Scientist: The target is a bacterial 5,6-dimethylbenzimidazole synthase: MNAYPQTDIDAVYRAIRERRDMRHFKPDPVDPALLQRLLQAAHLAPSVGFMQPWRFIRITDTALRQQLHAEVEVERVATAKALGQREEEFMKLKVEGILDCGEVLVAALMDGRERHVFGRRTLPEMDICSIACAIQNMWLAARAEGIGLGWVSLFDPQRLGALLGLPAEAKAVAILCIGHVEAFYDKPMLEQENWAQRQNLAELVFENGWGAGQAAG

The starting design is a 90-residue minibinder: YDVDNMTIYEMVRLFESLKTAEEKQEFADAMKKAVSELKQKIKRAGGASKADRSLLFALQAAVLFALQEMKAAGTGGDYEADFAELFSQN

Where do they meet?

Colleague: On a helical face of the target. All the structures and outcomes here are computed predictions, untested by experiment.

On binder helix 1, Ile8, Tyr9 and Val12 gather around the target's Val77, while Arg13 and Glu16 form salt bridges with its Glu87 and Lys81, respectively. On helix 3, Phe57, Ala61, Leu64, Phe65 and Gln68 cover a stretch including the target's Gln66, Ala70, Glu71 and Val74. On helix 4, Phe83 and Phe87 meet the surface around its Gln67.

Scientist: With Phe87→Ser, would the binder hold the target more firmly?

Colleague: No, it is predicted to hold far less firmly. The phenylalanine ring lies against the target's Gln66, Gln67 and Ala70, and serine is probably too small and polar to cover that patch. The variant has no reliable modelled placement, so that is an inference from the old contacts.

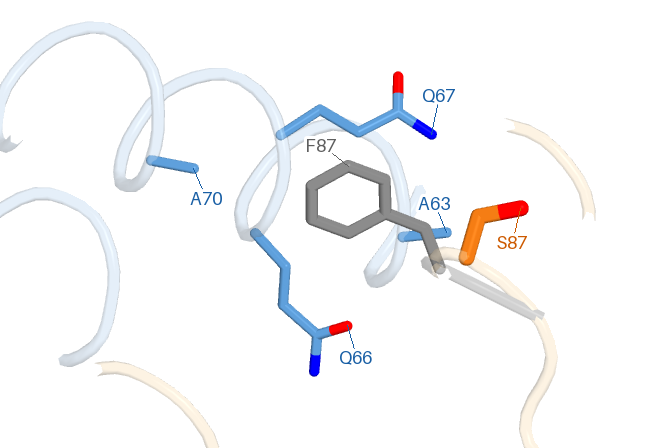
Phe87→Ser overlaid on the earlier pose, with the old side chain gray, the new one orange and the target's Gln66, Gln67 and Ala70 blue. Only one of the repeated predictions is pictured each time, with dashes for its possible hydrogen bonds; the text goes by what most predictions agree on, which may be fewer bonds.

Scientist: Does Glu16→Asp bind better or worse than the start?

Colleague: Worse; predicted binding drops. Aspartate keeps the charge but is a carbon shorter, so it may reach the target's Lys81 less comfortably. The pose is too uncertain to say whether the salt bridge survives.

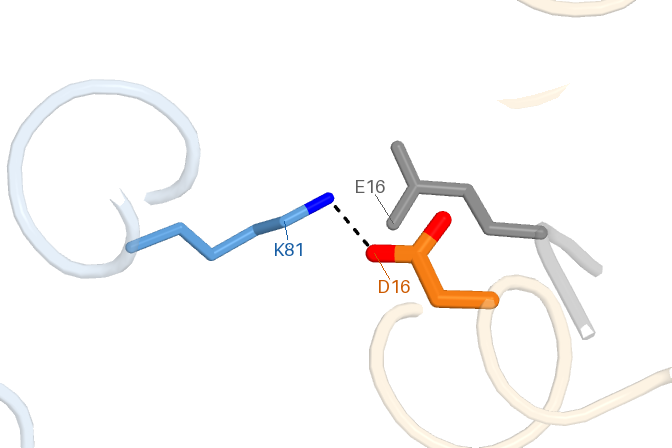
Glu16→Asp beside the target's Lys81.

Scientist: What's the effect of Ile8→Arg on binding?

Colleague: Strongly negative, by prediction. Isoleucine rests against the target's Glu73 and Val77. Arginine could in principle pair with that glutamate, but no dependable pose emerges. A long, charged chain is probably a poor partner for the valine.

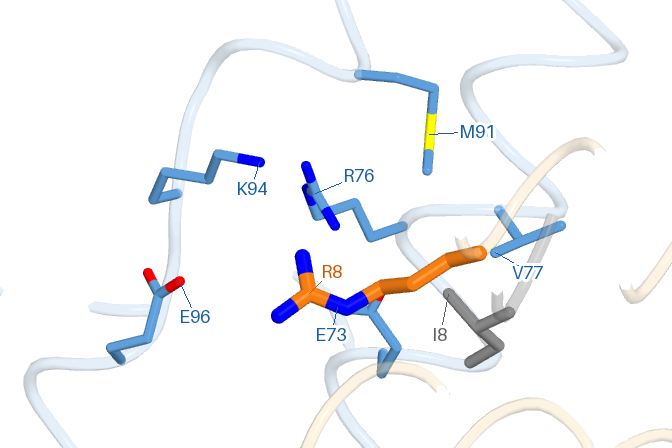
Ile8→Arg among the target's Glu73, Arg76, Val77 and Met91.

Scientist: Would Leu64→Phe hurt how the binder sticks?

Colleague: Yes, it's predicted to hurt. This helix 3 leucine fits against the target's Ala70 and Glu71. Phenylalanine is hydrophobic too, but its rigid ring may be the wrong shape, though its placement is unresolved.

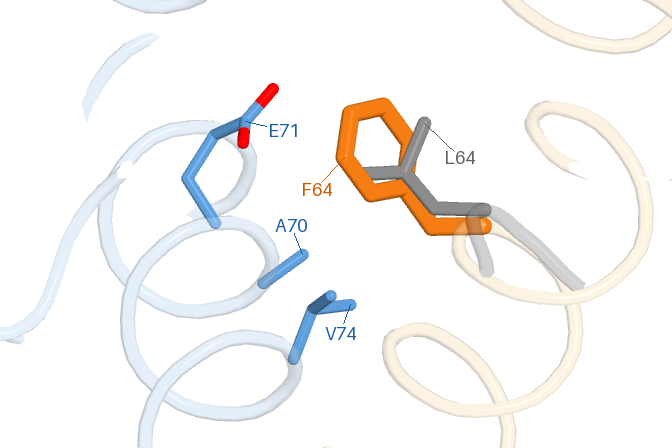
Leu64→Phe beside the target's Ala70, Glu71 and Val74.

Scientist: Does Gln60→Leu make it bind better?

Colleague: No, computed binding is far worse. This helix 3 glutamine only grazes the target's Gln66, and the variant cannot be placed reliably. The contacts don't explain so large a loss.

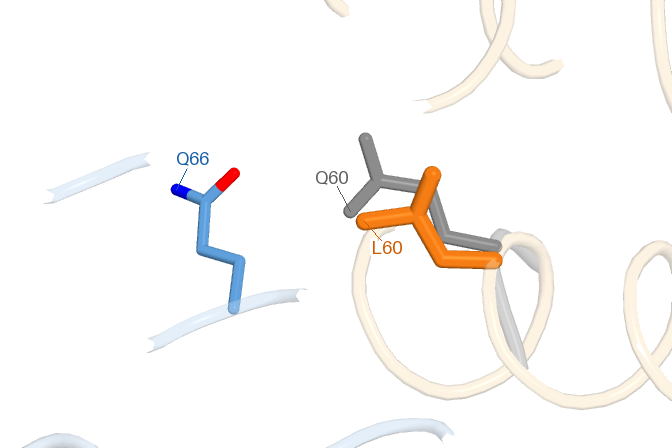
Gln60→Leu beside the target's Gln66.

Scientist: Is binding lost with Phe87→Arg?

Colleague: Yes, predicted binding declines sharply, leaving no clear pose. Arginine is large where serine is small, so size alone seems insufficient. The patch around the target's Ala70 probably prefers a flat, nonpolar face.

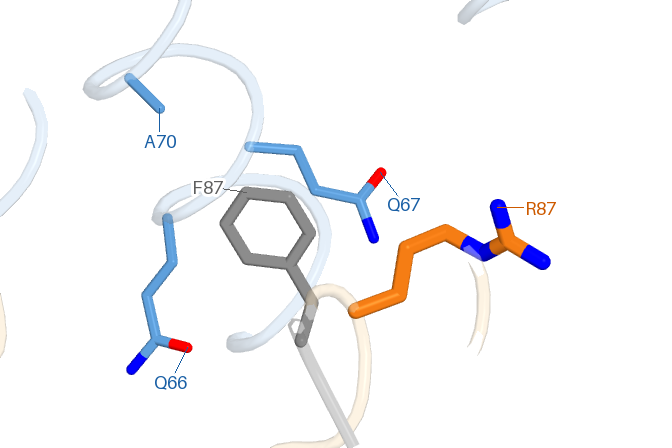
Phe87→Arg overlaid on the earlier pose, with the target's Gln66, Gln67 and Ala70.

Scientist: Would Tyr9→Phe + Phe87→Leu give a firmer hold?

Colleague: No, a far weaker one is predicted, with no settled geometry. The binder's Tyr9 touches the target's Val77, Lys81, Glu87 and Met91 and hydrogen-bonds to that glutamate. Phenylalanine lacks the hydroxyl, while leucine at binder position 87 gives up the ring. Either substitution, or both, could be responsible.

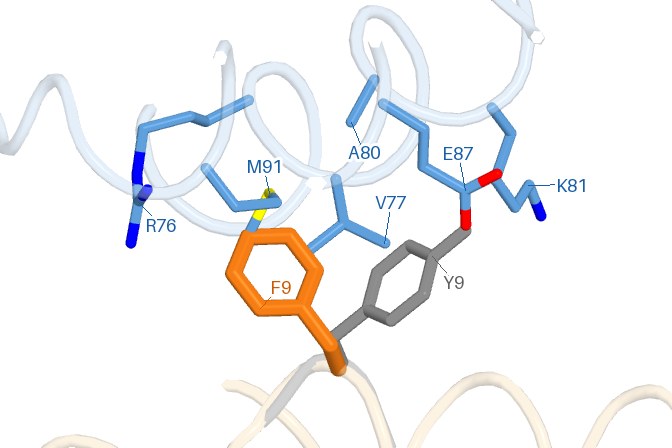
Tyr9→Phe overlaid on the earlier pose, with the target's Val77, Lys81, Glu87 and Met91.

Scientist: Is the Gln68→Tyr + Phe87→His variant better or worse?

Colleague: Far worse in the predictions. The binder's Gln68 hydrogen-bonds to the target's Glu71 and leans on its Arg159. Tyrosine may not fit there, and histidine puts a smaller, more polar ring on helix 4. The new contacts are uncertain, and the effects can't be separated.

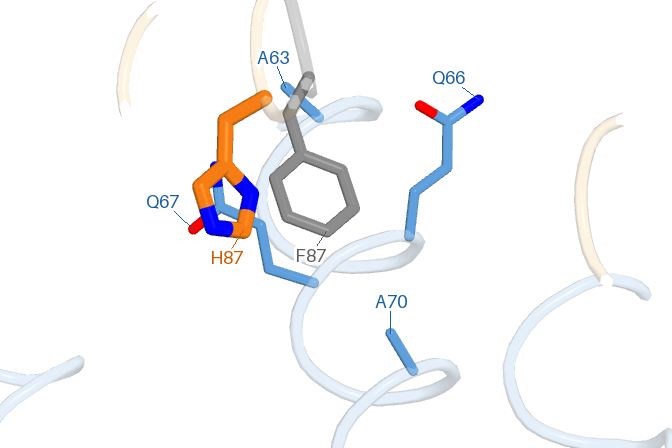
Phe87→His overlaid on the earlier pose, with the target's Ala63, Gln66, Gln67 and Ala70.

Scientist: What's the effect of Ile8→Pro + Ala61→Arg?

Colleague: Negative, as modelled. Proline may disturb helix 1, while arginine needs much more room than alanine does against the target's Ala70 and Glu73. Without a trustworthy pose, both are only possibilities. The start remains the best design so far.

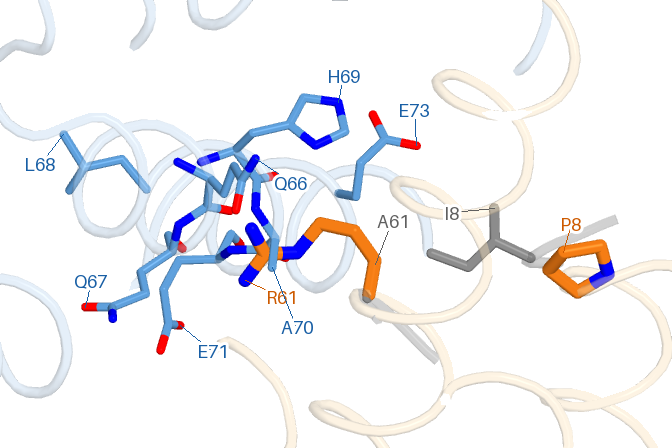
Ile8→Pro + Ala61→Arg overlaid on the earlier pose, with the target's His69, Ala70 and Glu73.

Scientist: Would Phe57→Asn hurt binding?

Colleague: No, it's predicted to help. The phenylalanine on helix 3 touches the target's Gln66 and Leu99, whereas asparagine settles against its His69. A smaller, polar side chain may suit that partly polar spot better. This becomes the best design so far, and Asn57 carries forward.

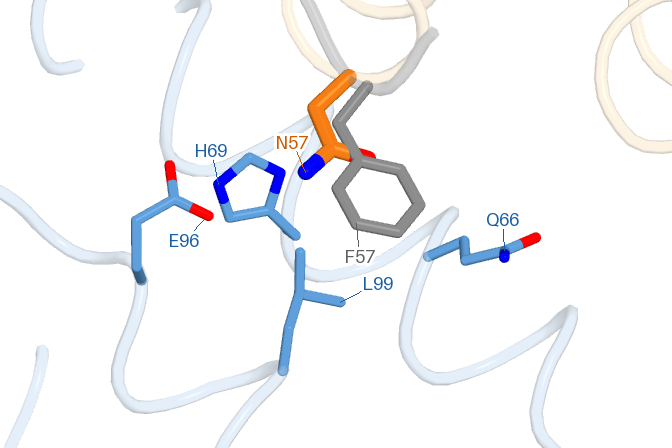
Phe57→Asn among the target's Gln66, His69, Glu96 and Leu99.

Scientist: On that background, does Leu64→Phe improve binding?

Colleague: No, it is expected to bind far worse. Leucine here reaches the target's Val74 as well as Ala70 and Glu71, and the ring loses the valine. Elsewhere, the binder's Phe83 leaves the target's Gln67 and Leu163, suggesting that the bulk shifts the fit. New contacts, from binder Arg13 to target Lys81 and binder Phe87 to target Ala63, apparently don't compensate.

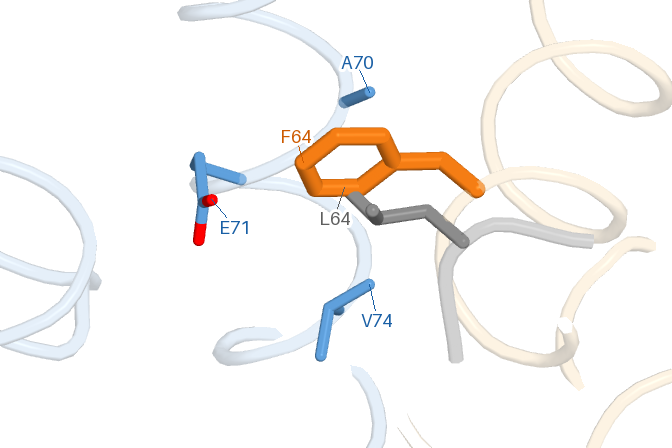
Leu64→Phe with the target's Ala70, Glu71 and Val74.

Scientist: Is binding lost with Ala61→Phe?

Colleague: Yes, modelled binding falls steeply. Alanine's methyl group sits close against the target's Ala70 and Glu73. A ring there would probably push helix 3 away, although no reliable structure shows this.

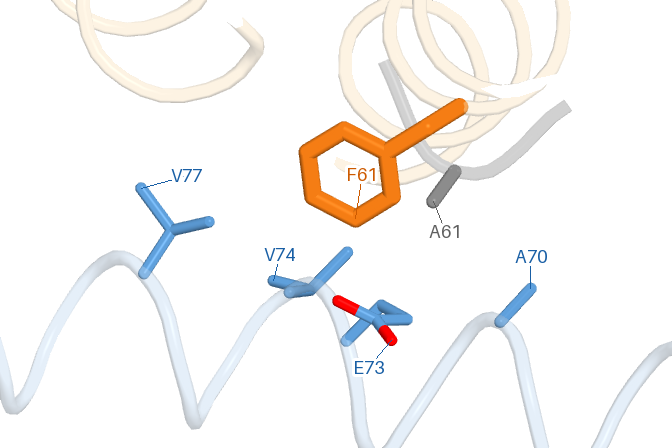
Ala61→Phe near the target's Ala70, Glu73, Val74 and Val77.

Scientist: With Glu16→Asp + Phe83→Asn, would it hold more firmly?

Colleague: No, less firmly, the predictions say. Aspartate keeps the salt bridge to the target's Lys81, though the binder's Tyr9 loses touch with that lysine. Asparagine trades the ring's packing against the target's Gln67 and Leu163 for a hydrogen bond to that glutamine. Lost nonpolar contact may matter, but Glu16→Asp alone is unfavorable in the starting design, so both could contribute.

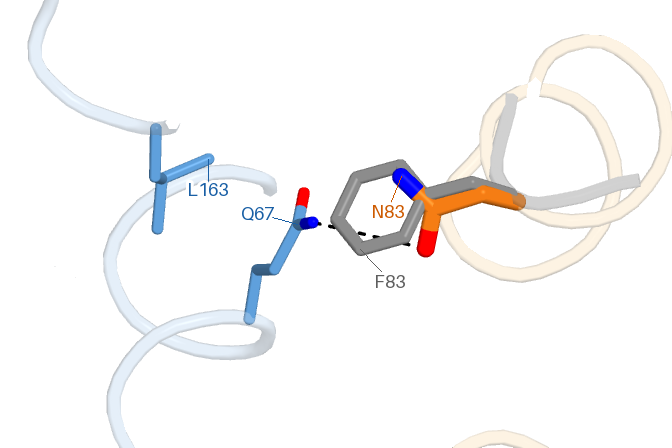
Phe83→Asn beside the target's Gln67 and Leu163.

Scientist: Does Ile8→Asn bind better or worse than the best design so far?

Colleague: Far worse, by prediction. Asparagine hydrogen-bonds to the target's Glu73 but no longer covers its Val77. The binder's Tyr9 also parts from the target's Lys81, and binder Asn57 from target His69. As with arginine, a polar group seems a poor exchange for hydrophobic packing here.

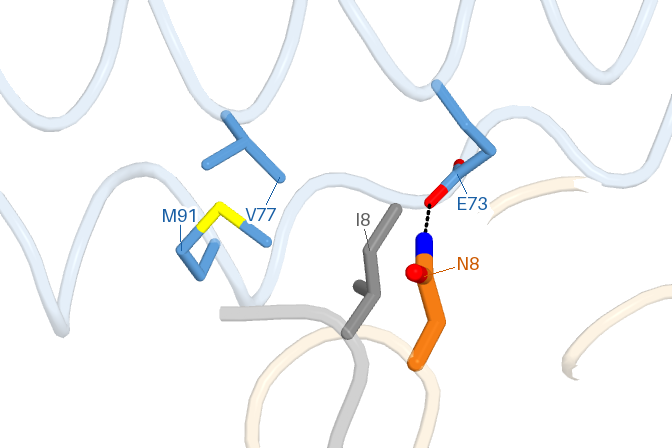
Ile8→Asn near the target's Glu73, Val77 and Met91.

Scientist: What's the effect of Arg13→Lys + Phe87→Asn?

Colleague: Strongly negative, as computed, with no dependable placement. Lysine retains the positive charge that pairs with the target's Glu87, whereas asparagine removes a ring from helix 4. The other variants at binder position 87 make that the likelier cause, but neither substitution is isolated.

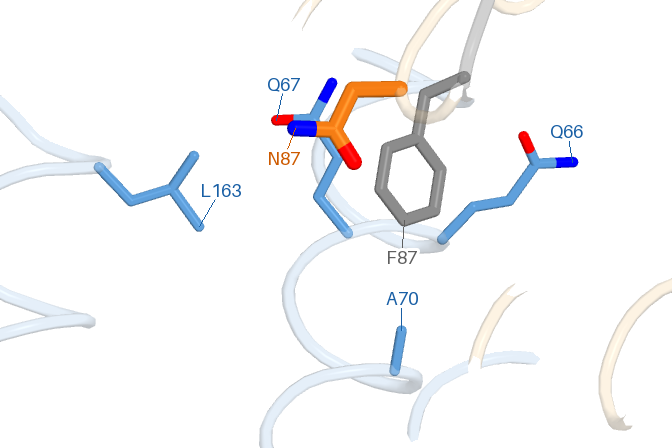
Phe87→Asn overlaid on the earlier pose, with the target's Gln66, Gln67, Ala70 and Leu163.

Scientist: Would Ala61→Tyr hurt how it sticks?

Colleague: Yes, it's predicted to hurt badly. The new contacts are unresolved, but as with phenylalanine, the space against the target's Ala70 and Glu73 seems too tight for a ring.

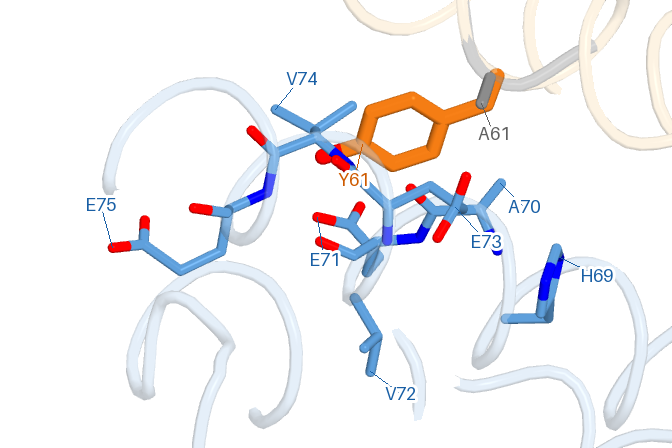
Ala61→Tyr overlaid on the earlier pose, with the target's Ala70, Glu73 and Val74.

Scientist: Does Ile8→Leu + Phe65→His make it bind better?

Colleague: Yes, predicted binding goes up. Leucine keeps the packing against the target's Glu73 and Val77, histidine still rests on its Val74, and the binder's Arg13 gains contact with the target's Lys81. Leucine's branching may fit better, or histidine may suit the acidic surroundings, but neither can be credited alone. Both carry forward into the best design so far.

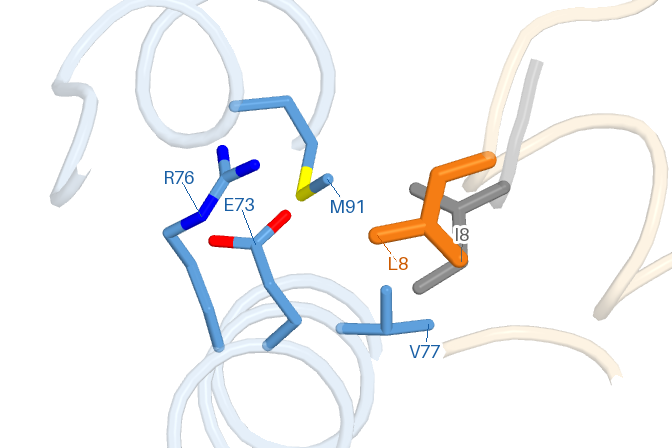
Ile8→Leu among the target's Glu73, Arg76, Val77 and Met91.

Scientist: Is binding lost with Arg13→Thr?

Colleague: No, the prediction is a gain. Arginine forms a salt bridge with the target's Glu87 but also lies against its Lys81. Threonine gives up the bridge and hydrogen-bonds to that lysine. Replacing a like-charged neighbor with a hydrogen-bond partner may outweigh the lost pairing. This substitution is kept.

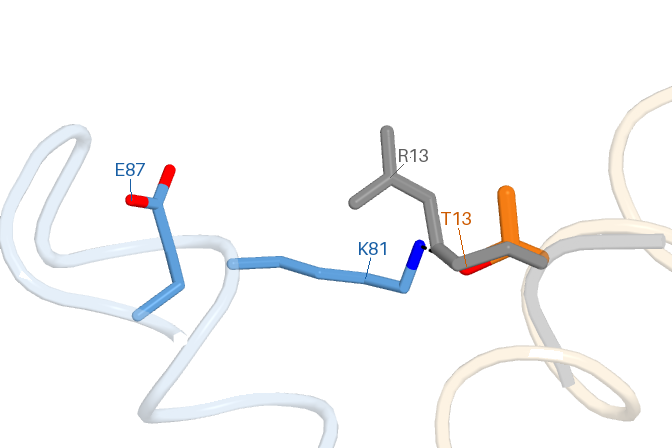
Arg13→Thr beside the target's Lys81 and Glu87.

Scientist: Which design is best overall?

Colleague: The one with Ile8→Leu + Arg13→Thr + Phe57→Asn + Phe65→His, predicted to bind far better than the start. Its sequence is: YDVDNMTLYEMVTLFESLKTAEEKQEFADAMKKAVSELKQKIKRAGGASKADRSLLNALQAAVLHALQEMKAAGTGGDYEADFAELFSQN

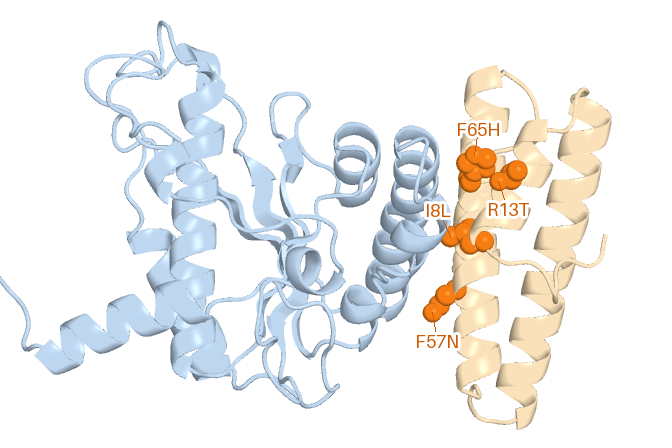
The whole final complex, with the target pale blue, the binder pale orange and the side chains that differ from the start as orange spheres.

Scientist: So what does this target want from a binder?

Colleague: The predictions favor closely fitted nonpolar contacts along the target's Ala70, Val74 and Val77, with polar partners around them. On binder helix 1, that means an aliphatic residue such as Leu8, with Tyr9 and Val12 beside it, while Thr13 and Glu16 engage the target's Lys81.

On helix 3, they favor polar Asn57, tiny Ala61 and leucine at 64. His65 covers the target's Val74, and the binder's Gln68 hydrogen-bonds to the target's Glu71 and Arg159, though neither binder position is varied alone. On helix 4, they favor keeping Phe87 and, less certainly, Phe83. The binder's Gln89, in the following loop, adds a hydrogen bond to the target's Gln66.

In the binder, the predictions argue against polar or charged residues at 8, bulk at 61, phenylalanine at 64, aspartate at 16, leucine at 60 and giving up the phenylalanine at 87.